# Recognition of ribosomal RNA methyltransferase H by a helical minibinder

The target is ribosomal RNA large subunit methyltransferase H from Bacteroidota. The site considered here spans several helices and neighbouring loops, where hydrophobic side chains lie among polar and charged ones.

Target sequence: MKIHVLMAGKHDSVCTENSVKEYEKRIKHYIPFCLDIIPASKEQNILQYKEKEGIRMLSKLNKSDFLILLDERGDEYTSVQMAGYIQKLQNQNKANIFFVIGGAHGFSEEVYQRADARISLSKLTFPHQLARVIFMEQLYRVFTILKGEKYHH

The starting design is an 89-residue minibinder with three helices: MTASEALEQMMDEILEEYRKKGIDELREAVDRIARRLLYQVMKEEYREKHPELSEEEVEKRLKEEYAKERDGLYHYFKMWIKEVREEEQ

This is the structural model for those sequences.
């Protein structure tokens, strides 16, 4: 199984970029992993912006790939619950799992229609740049759980 | 300090506070610790992005943004602490 993280738009700061890279390095010790930045659209119309961004996101996927959106309206998962969810997908022989963190305007309708699942870090709104760091930390924590390591004990 | 360093330090300090004072004091601990660690990271990033603004203007603009971040982190840490409690049972 390979884990993919897609992030819409460049990081706002070097501080955020370095933090995301640090967690990427840690996760790569556990599982095949890649992270891609989807370029921001230049469209001024919000609907066209979201549609173009969505086309770029979906171009990274094959039909059989499992797509999970990071969305505030998604299901809240504890680290243990997310670890169990990923293990379930592995047992179902899912070869590629994509996590997508959306851009400033959210996801297009086509992206929502394609998505296999939606998860949330919190019911409260996070600023999207700190959300990147928190998501990467939580994903790292999930793999420490799956390998029987104690991250927080 | 990077954002990941601040996050991990907050996790360590909040867990220590929880073990000393329990769940009922968690909000106060998160508010205090986030003001010291998260707010400073956000302020530094905001100043880098907007070098033309005075310190006073940065503080004014950050006020609402920080409150949203802190409240989101409180919810996140509350769920995480609940998970720790269940594992210790």
């Amino acid at each position: 199984m390979k884990i993919h993280v897609l992030m819409a738009g460049k990081h706002d700061s070097v501080c955020t970029e370095n933090s995301v890279k640090e967690y990427e390095k840690r996760i790569k010790h556990y599982i095949p992993f890649c992270l891609d930045i989807i370029p921001a659209s230049k469209e001024q119309n919000i609907l066209q912006y979201k549609e173009k961004e969505g086309i770029r996101m979906l171009s990274k996927l094959n039909k059989s790939d499992f797509l999970i959106l990071l969305d505030e309206r998604g299901d809240e998962y504890t680290s243990v619950q997310m670890a169990g969810y990923i293990q379930k997908l592995q047992n179902q022989n899912k070869a590629n799992i994509f996590f997508v963190i959306g851009g400033a305007h959210g996801f297009s309708e086509e992206v929502y229609q394609r998505a296999d699942a939606r998860i949330s870090l919190s019911k409260l709104t996070f600023p999207h740049q700190l959300a990147r760091v928190i998501f990467m930390e939580q994903l790292y924590r999930v793999f420490t759980i799956l390998k029987g390591e104690k991250y927080h004990h | 300090m990077t954002a990941s360093e601040a996050l991990e330090q907050m996790m360590d300090e909040i867990l220590e506070e929880y073990r000393k004072k329990g769940i009922d004091e968690l909000r106060e601990a998160v508010d205090r610790i986030a003001r010291r660690l998260l707010y400073q990271v956000m302020k530094e990033e905001y100043r880098e992005k907007h070098p033309e603004l005075s310190e006073e203007e940065v503080e004014k603009r950050l006020k609402e943004e920080y409150a949203k971040e802190r409240d989101g982190l409180y919810h996140y840490f509350k769920m995480w602490i609940k998970e720790v409690r269940e594992e210790e049972q």

All structures and binding effects described here come from computation, and none has been measured. Each mutant is built on the best design so far, called the reference, and compared with it.

## The middle of binder helix 3

Y76T replaces an aromatic ring in helix 3 with a small, branched side chain. The starting design cannot be placed reliably on the target, so its Tyr76 has no assignable partners. The predicted effect is negative. The mutant's placement is also uncertain, leaving no contacts to explain the decline.

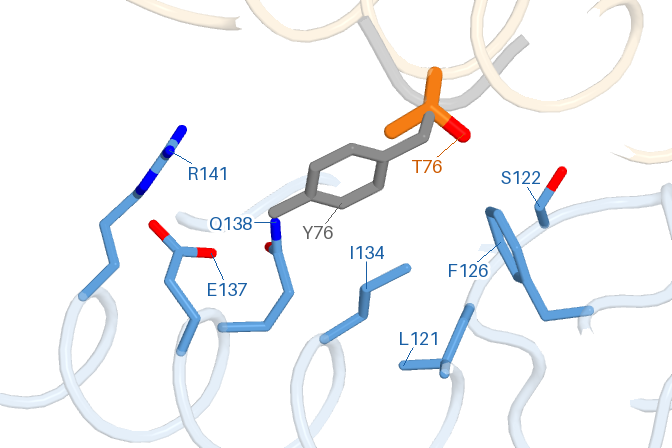
Y76T near target Phe126, Ile134 and Glu137, with the old side chain gray, the new one orange and target residues blue. These views use one predicted model apiece and draw its polar contacts as dashes; only those that persist from model to model count as bonds in the text.

E69K reverses the charge of binder Glu69, whose partners are likewise unknown. Computed binding stays about level, and the reference stands. There is still no dependable binding mode, and neither charge seems preferred here.

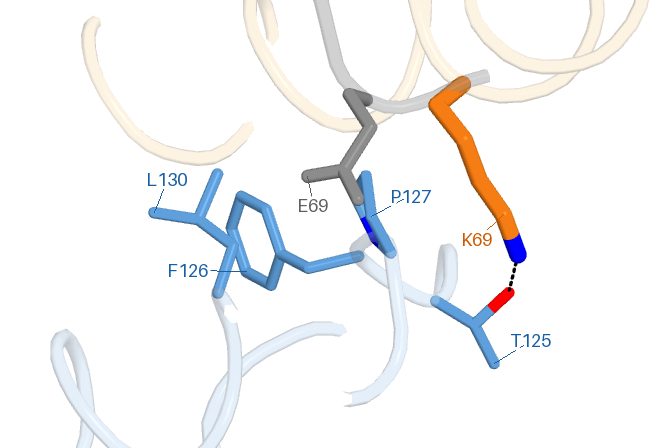
E69K beside target Thr125, Phe126, Pro127 and Leu130.

E69M swaps the same glutamate for a flexible, nonpolar side chain. This mutant is more likely to bind, by the model, and becomes the reference. The binder now takes a defined position, with Met69 against target Pro127 and Leu130. This hydrophobic patch probably accepts methionine more readily than glutamate or lysine, whose charges are costly to remove from water.

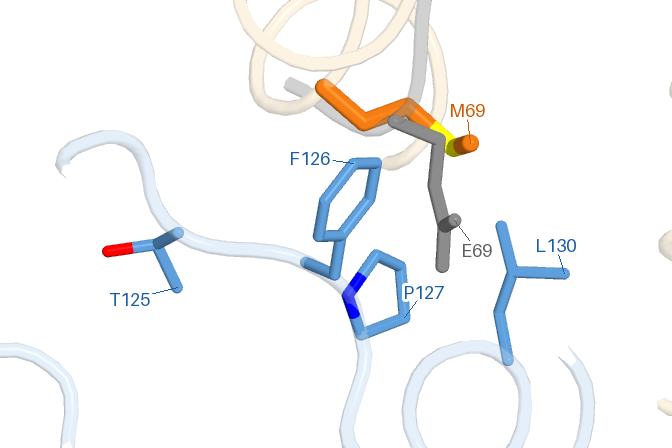
E69M with target Phe126, Pro127 and Leu130.

G72L adds bulk at binder Gly72, which only grazes target Ser122, Leu124 and Phe126. Computed binding goes down sharply, and the defined placement is lost. Glycine probably lets the helix approach the target more closely than leucine allows.

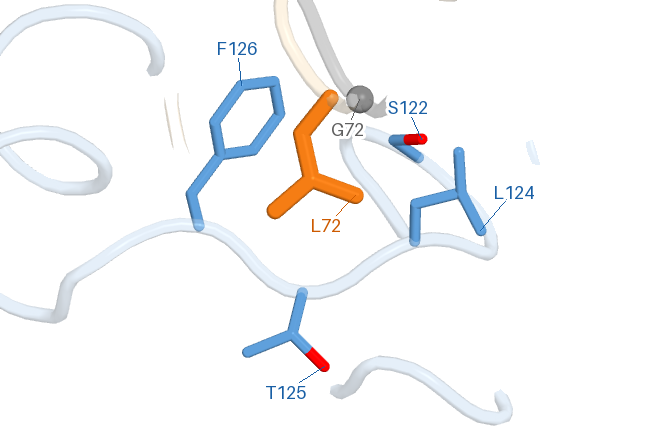
G72L laid onto the earlier design's pose, beside target Ser122, Leu124, Thr125 and Phe126.

## The two ends of the binder chain

E87M alters the end of helix 3, where binder Glu87 makes marginal contact with target Ile145. The mutation is predicted to stabilize the complex and is kept. Met87 settles against Ile145, although binder Tyr76 loses contact with target Phe126. A nonpolar partner for the isoleucine is the likely benefit.

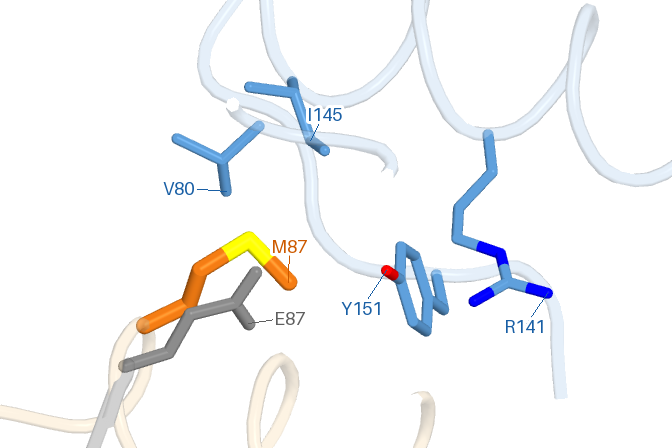
E87M among target Val80, Arg141, Ile145 and Tyr151.

L7F enlarges binder Leu7, a helix 1 residue with no persistent target contact. The predicted effect is strongly negative, and the binder no longer docks in a reliable way. The rigid ring may crowd the interface or the binder's own core, but the contacts do not reveal the cause.

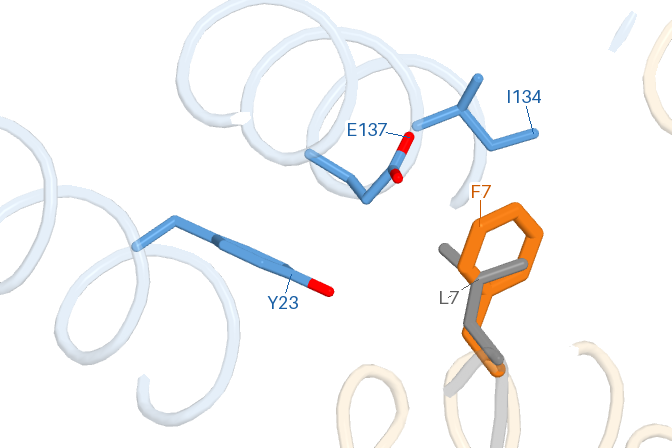
L7F near target Tyr23, Ile134 and Glu137.

A3F+E8D+M79E changes helices 1 and 3 together. Binder Ala3 touches target Val133 and hydrogen-bonds through its backbone to Ser19. Binder Glu8 lies against target Tyr23, hydrogen-bonds to it and forms a salt bridge with Arg26, while binder Met79 skims target Thr78. Computed binding goes up substantially, and all three mutations are carried forward.

Phe3 keeps the alanine's contacts and also reaches target Cys15 and Leu130. Asp8 retains the salt bridge but trades Tyr23 for target His153, and Glu79 still only skims Thr78. Binder Ser4, Leu7 and Glu83 gain contacts with target Glu22, Ile134 and Val80, respectively, while Ser4 and Glu83 each give up a hydrogen bond. Fuller coverage of nonpolar surface by Phe3 is a plausible cause, though its contribution is not isolated.

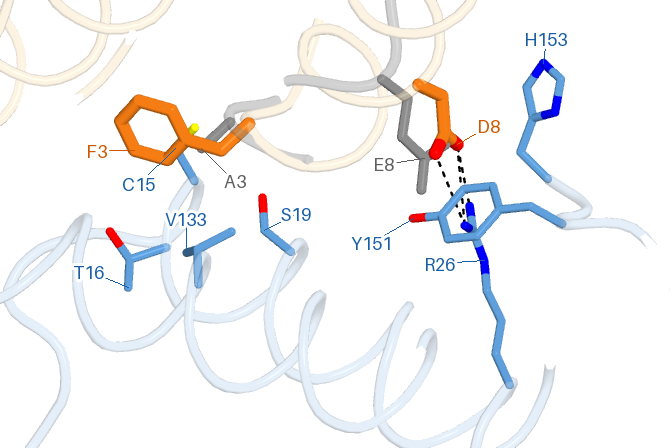
A3F and E8D with target Cys15, Ser19, Arg26, Val133 and His153.

## Binder helix 2 and the polar contacts of helix 3

V41I adds a methylene group to binder Val41, which is just within reach of target Cys15. The predicted effect is neutral, so valine stays. Isoleucine makes the same glancing contact and apparently buries little more surface.

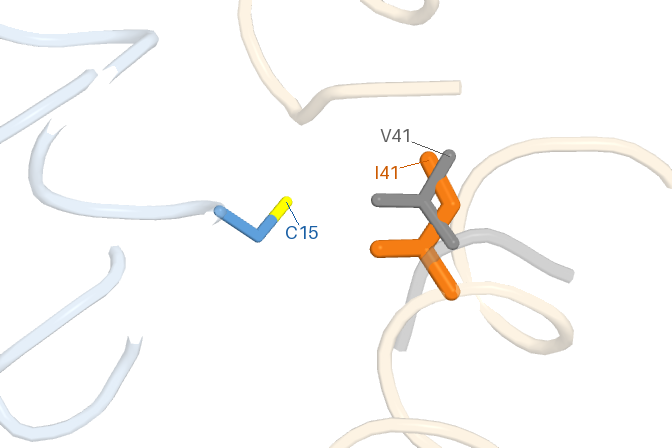
V41I beside target Cys15.

E45A+K49H+E83D replaces three charged residues. Binder Glu45 rests on target Ser13 and hydrogen-bonds to it and Thr16, while binder Lys49 touches target Asp12. Binder Glu83 contacts target Val80, hydrogen-bonds to the Ser79 backbone and forms a salt bridge with Arg141. The predicted effect is positive, and this mutant becomes the reference.

Ala45 gives up the hydrogen bonds, His49 stays against Asp12, and Asp83 leaves Ser79 and Val80 to lie against Arg141 with the salt bridge intact. Binder Phe3, Tyr76 and Trp80 gain contacts with target Thr16, Glu137 and Tyr151, respectively. Shorter side chains may together let these aromatic rings sit closer, outweighing the lost hydrogen bonds.

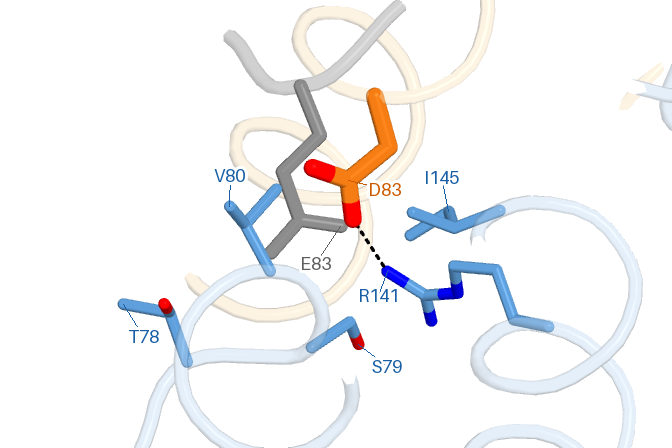
E83D near target Ser79, Val80 and Arg141.

E48L+G72S+E79R also spans helices 2 and 3. Binder Glu48 lies against target Ser13 and Val14 and hydrogen-bonds to the Val14 backbone. Binder Gly72 grazes target Thr125 and Phe126, and binder Glu79 now contacts target Thr78 and pairs with Arg141. By the model, the mutant is far less likely to bind.

Leu48 finds no lasting partner. Ser72 meets target Leu124 and Phe126 and bonds to the Thr125 backbone, while Arg79 pairs with target Glu76 instead of Arg141. Binder Tyr76, Asp83 and Met87 each lose some packing. The lost Glu48 anchor, crowding at position 72 and a positive charge near Arg141 could all contribute.

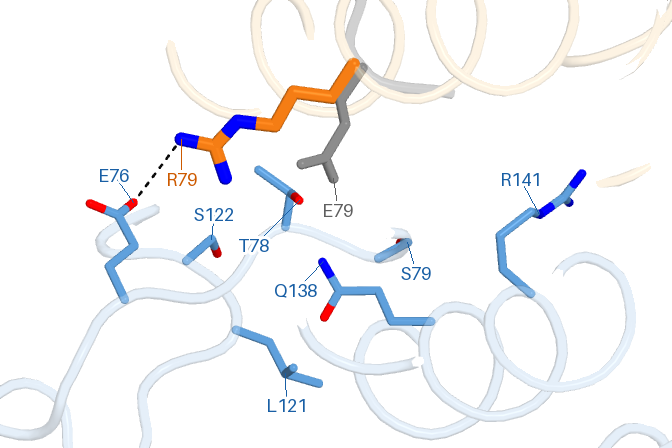
E79R among target Glu76, Thr78 and Arg141.

## Binder helix 1 and the surroundings of target Arg141

In F3W+E48K+D83E, the residues replaced are binder Phe3, which covers target Cys15, Thr16, Leu130 and Val133, binder Glu48 at target Ser13 and Val14, and binder Asp83 at target Arg141. The combination is predicted to destabilize the complex severely.

Trp3 keeps the phenylalanine's contacts and adds a hydrogen bond to Thr16. Glu83 keeps the salt bridge and returns to target Ser79 and Val80. Lys48, however, disengages, and binder Leu38 loses target Leu130. Like leucine, lysine cannot accept a hydrogen bond with its side chain, which may matter at position 48. Extra bulk at positions 3 and 83 may also shift the fit.

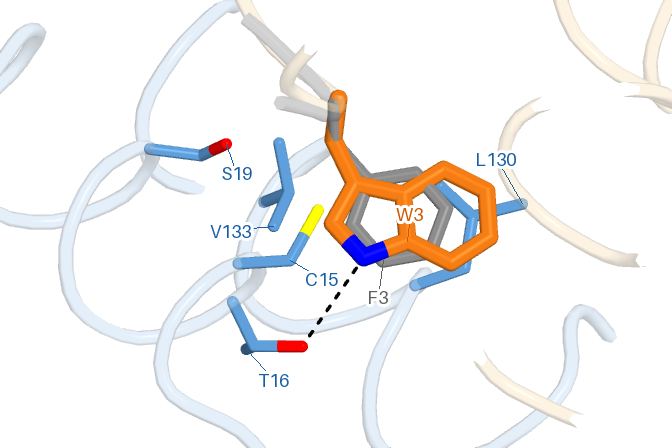
F3W with target Cys15, Thr16, Ser19, Leu130 and Val133.

F3A+D8T+E79F removes the ring of binder Phe3 from its nonpolar patch, along with the carboxylates paired with target Arg26 and Arg141. Computed binding drops steeply. Ala3 retains only Val133 and the backbone bond to Ser19 on the target. Thr8 touches target His153, and Phe79 lies along target Glu76, Tyr77 and Thr78. Both salt bridges disappear, and binder Ser4, Leu7 and Tyr76 lose contacts, so the penalty probably combines poorer packing with lost charge pairing.

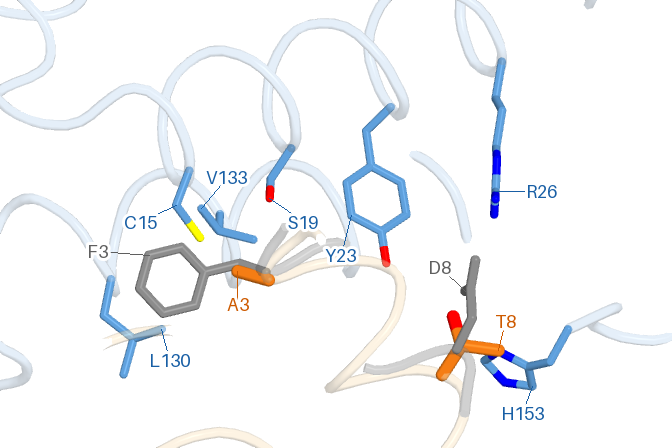
F3A and D8T near target Cys15, Arg26, Leu130, Val133 and His153.

## The rim and the target loop around Phe126

E86S shortens binder Glu86, which brushes target Val80. Computed binding is essentially unchanged, and the mutation is not kept. Ser86 has no regular partner. Binder Asp8 and Asp12 pick up target His153, while binder Met87 leaves target Gly148 and Glu149. Position 86 appears to be peripheral.

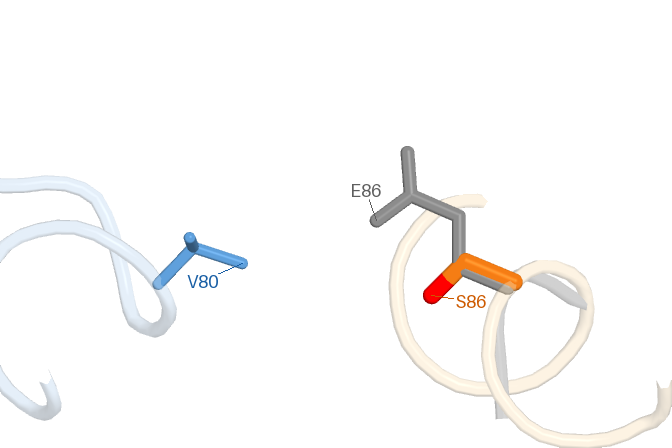
E86S beside target Val80.

T2Q+A45Q+M69D involves three separate patches. Binder Thr2 lightly touches target Cys15, Asn18 and Ser19, binder Ala45 grazes target Ser13, and binder Met69 covers target Phe126, Pro127 and Leu130. This mutant is less likely to bind, by the model.

Gln2 rests on Cys15 and Asn18, and Gln45 touches Cys15 and hydrogen-bonds to Ser13. Asp69 abandons Pro127 and Leu130 to hydrogen-bond with target Thr125 and the Phe126 backbone. Binder Glu48 also loses its bond to target Val14. The new polar contacts probably fail to repay that loss and the uncovering of the hydrophobic patch.

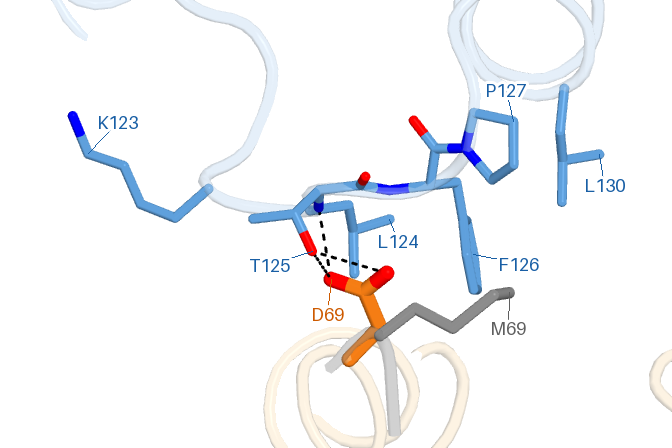
M69D with target Leu124, Thr125, Phe126, Pro127 and Leu130.

S4R+A45F+M69E again changes binder Ala45, near target Ser13, and binder Met69, on the Pro127 patch. It also replaces binder Ser4, which nestles against target Ser19, Glu22 and Tyr23 and bonds to Ser19 through its backbone. The predicted effect is strongly negative, and no reliable placement remains. Glutamate at position 69 undoes an earlier gain, and arginine and phenylalanine may be too large for their sites, but these effects cannot be separated.

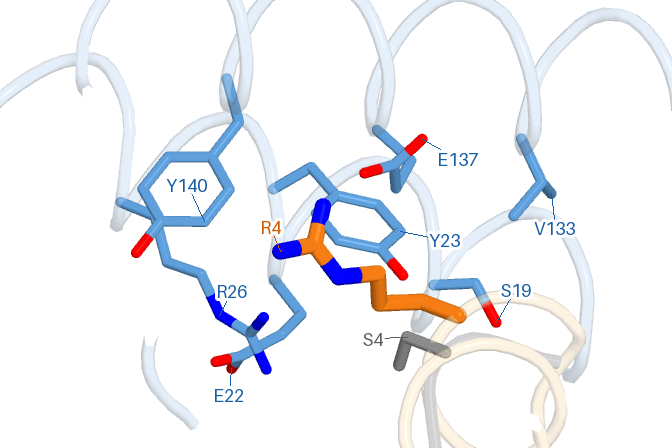
S4R laid onto the earlier design's pose, near target Ser19, Glu22, Tyr23 and Arg26.

## The interface as a whole

The best design is the reference established by E45A+K49H+E83D. In all it carries A3F+E8D+E45A+K49H+E69M+M79E+E83D+E87M. By the model, it is far more likely to bind than the starting design, and its interface is predicted with confidence.

Its sequence is: MTFSEALDQMMDEILEEYRKKGIDELREAVDRIARRLLYQVMKEAYREHHPELSEEEVEKRLKEEYAKMRDGLYHYFKEWIKDVREMEQ

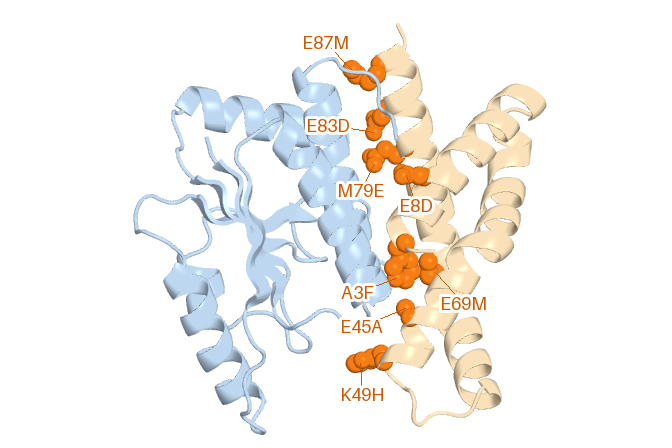
The whole final complex, with the target pale blue, the binder pale orange and the side chains that differ from the start as orange spheres.

The predictions favor a binder that covers the target's nonpolar patches with well-sized hydrophobic side chains. The clearest evidence, from single mutations, supports methionine at binder position 69, against target Phe126, Pro127 and Leu130, and at position 87, against target Ile145. Phenylalanine at position 3, over target Cys15, Leu130 and Val133, is supported only by combined mutations. Binder Leu7, Met11, Leu38, Leu73, Tyr76, Trp80 and Val84 complete the modelled surface, which extends across target Ile134, Glu137 and Tyr151.

Around this surface, the predictions favor carboxylates with specific partners, again on evidence from combinations: binder Asp8 for target Arg26, binder Glu79 and Asp83 for target Arg141, and binder Glu48 for the backbone of target Val14. They also favor glycine at binder position 72 and, less certainly, small residues at 4 and 45.

They disfavor a charge at binder position 69, bulk at 72, phenylalanine at 7 and threonine at 76. Mutants that gain hydrogen bonds while losing established contacts also fare poorly, which suggests preserving hydrophobic coverage and the acidic anchors before adding further polar contacts.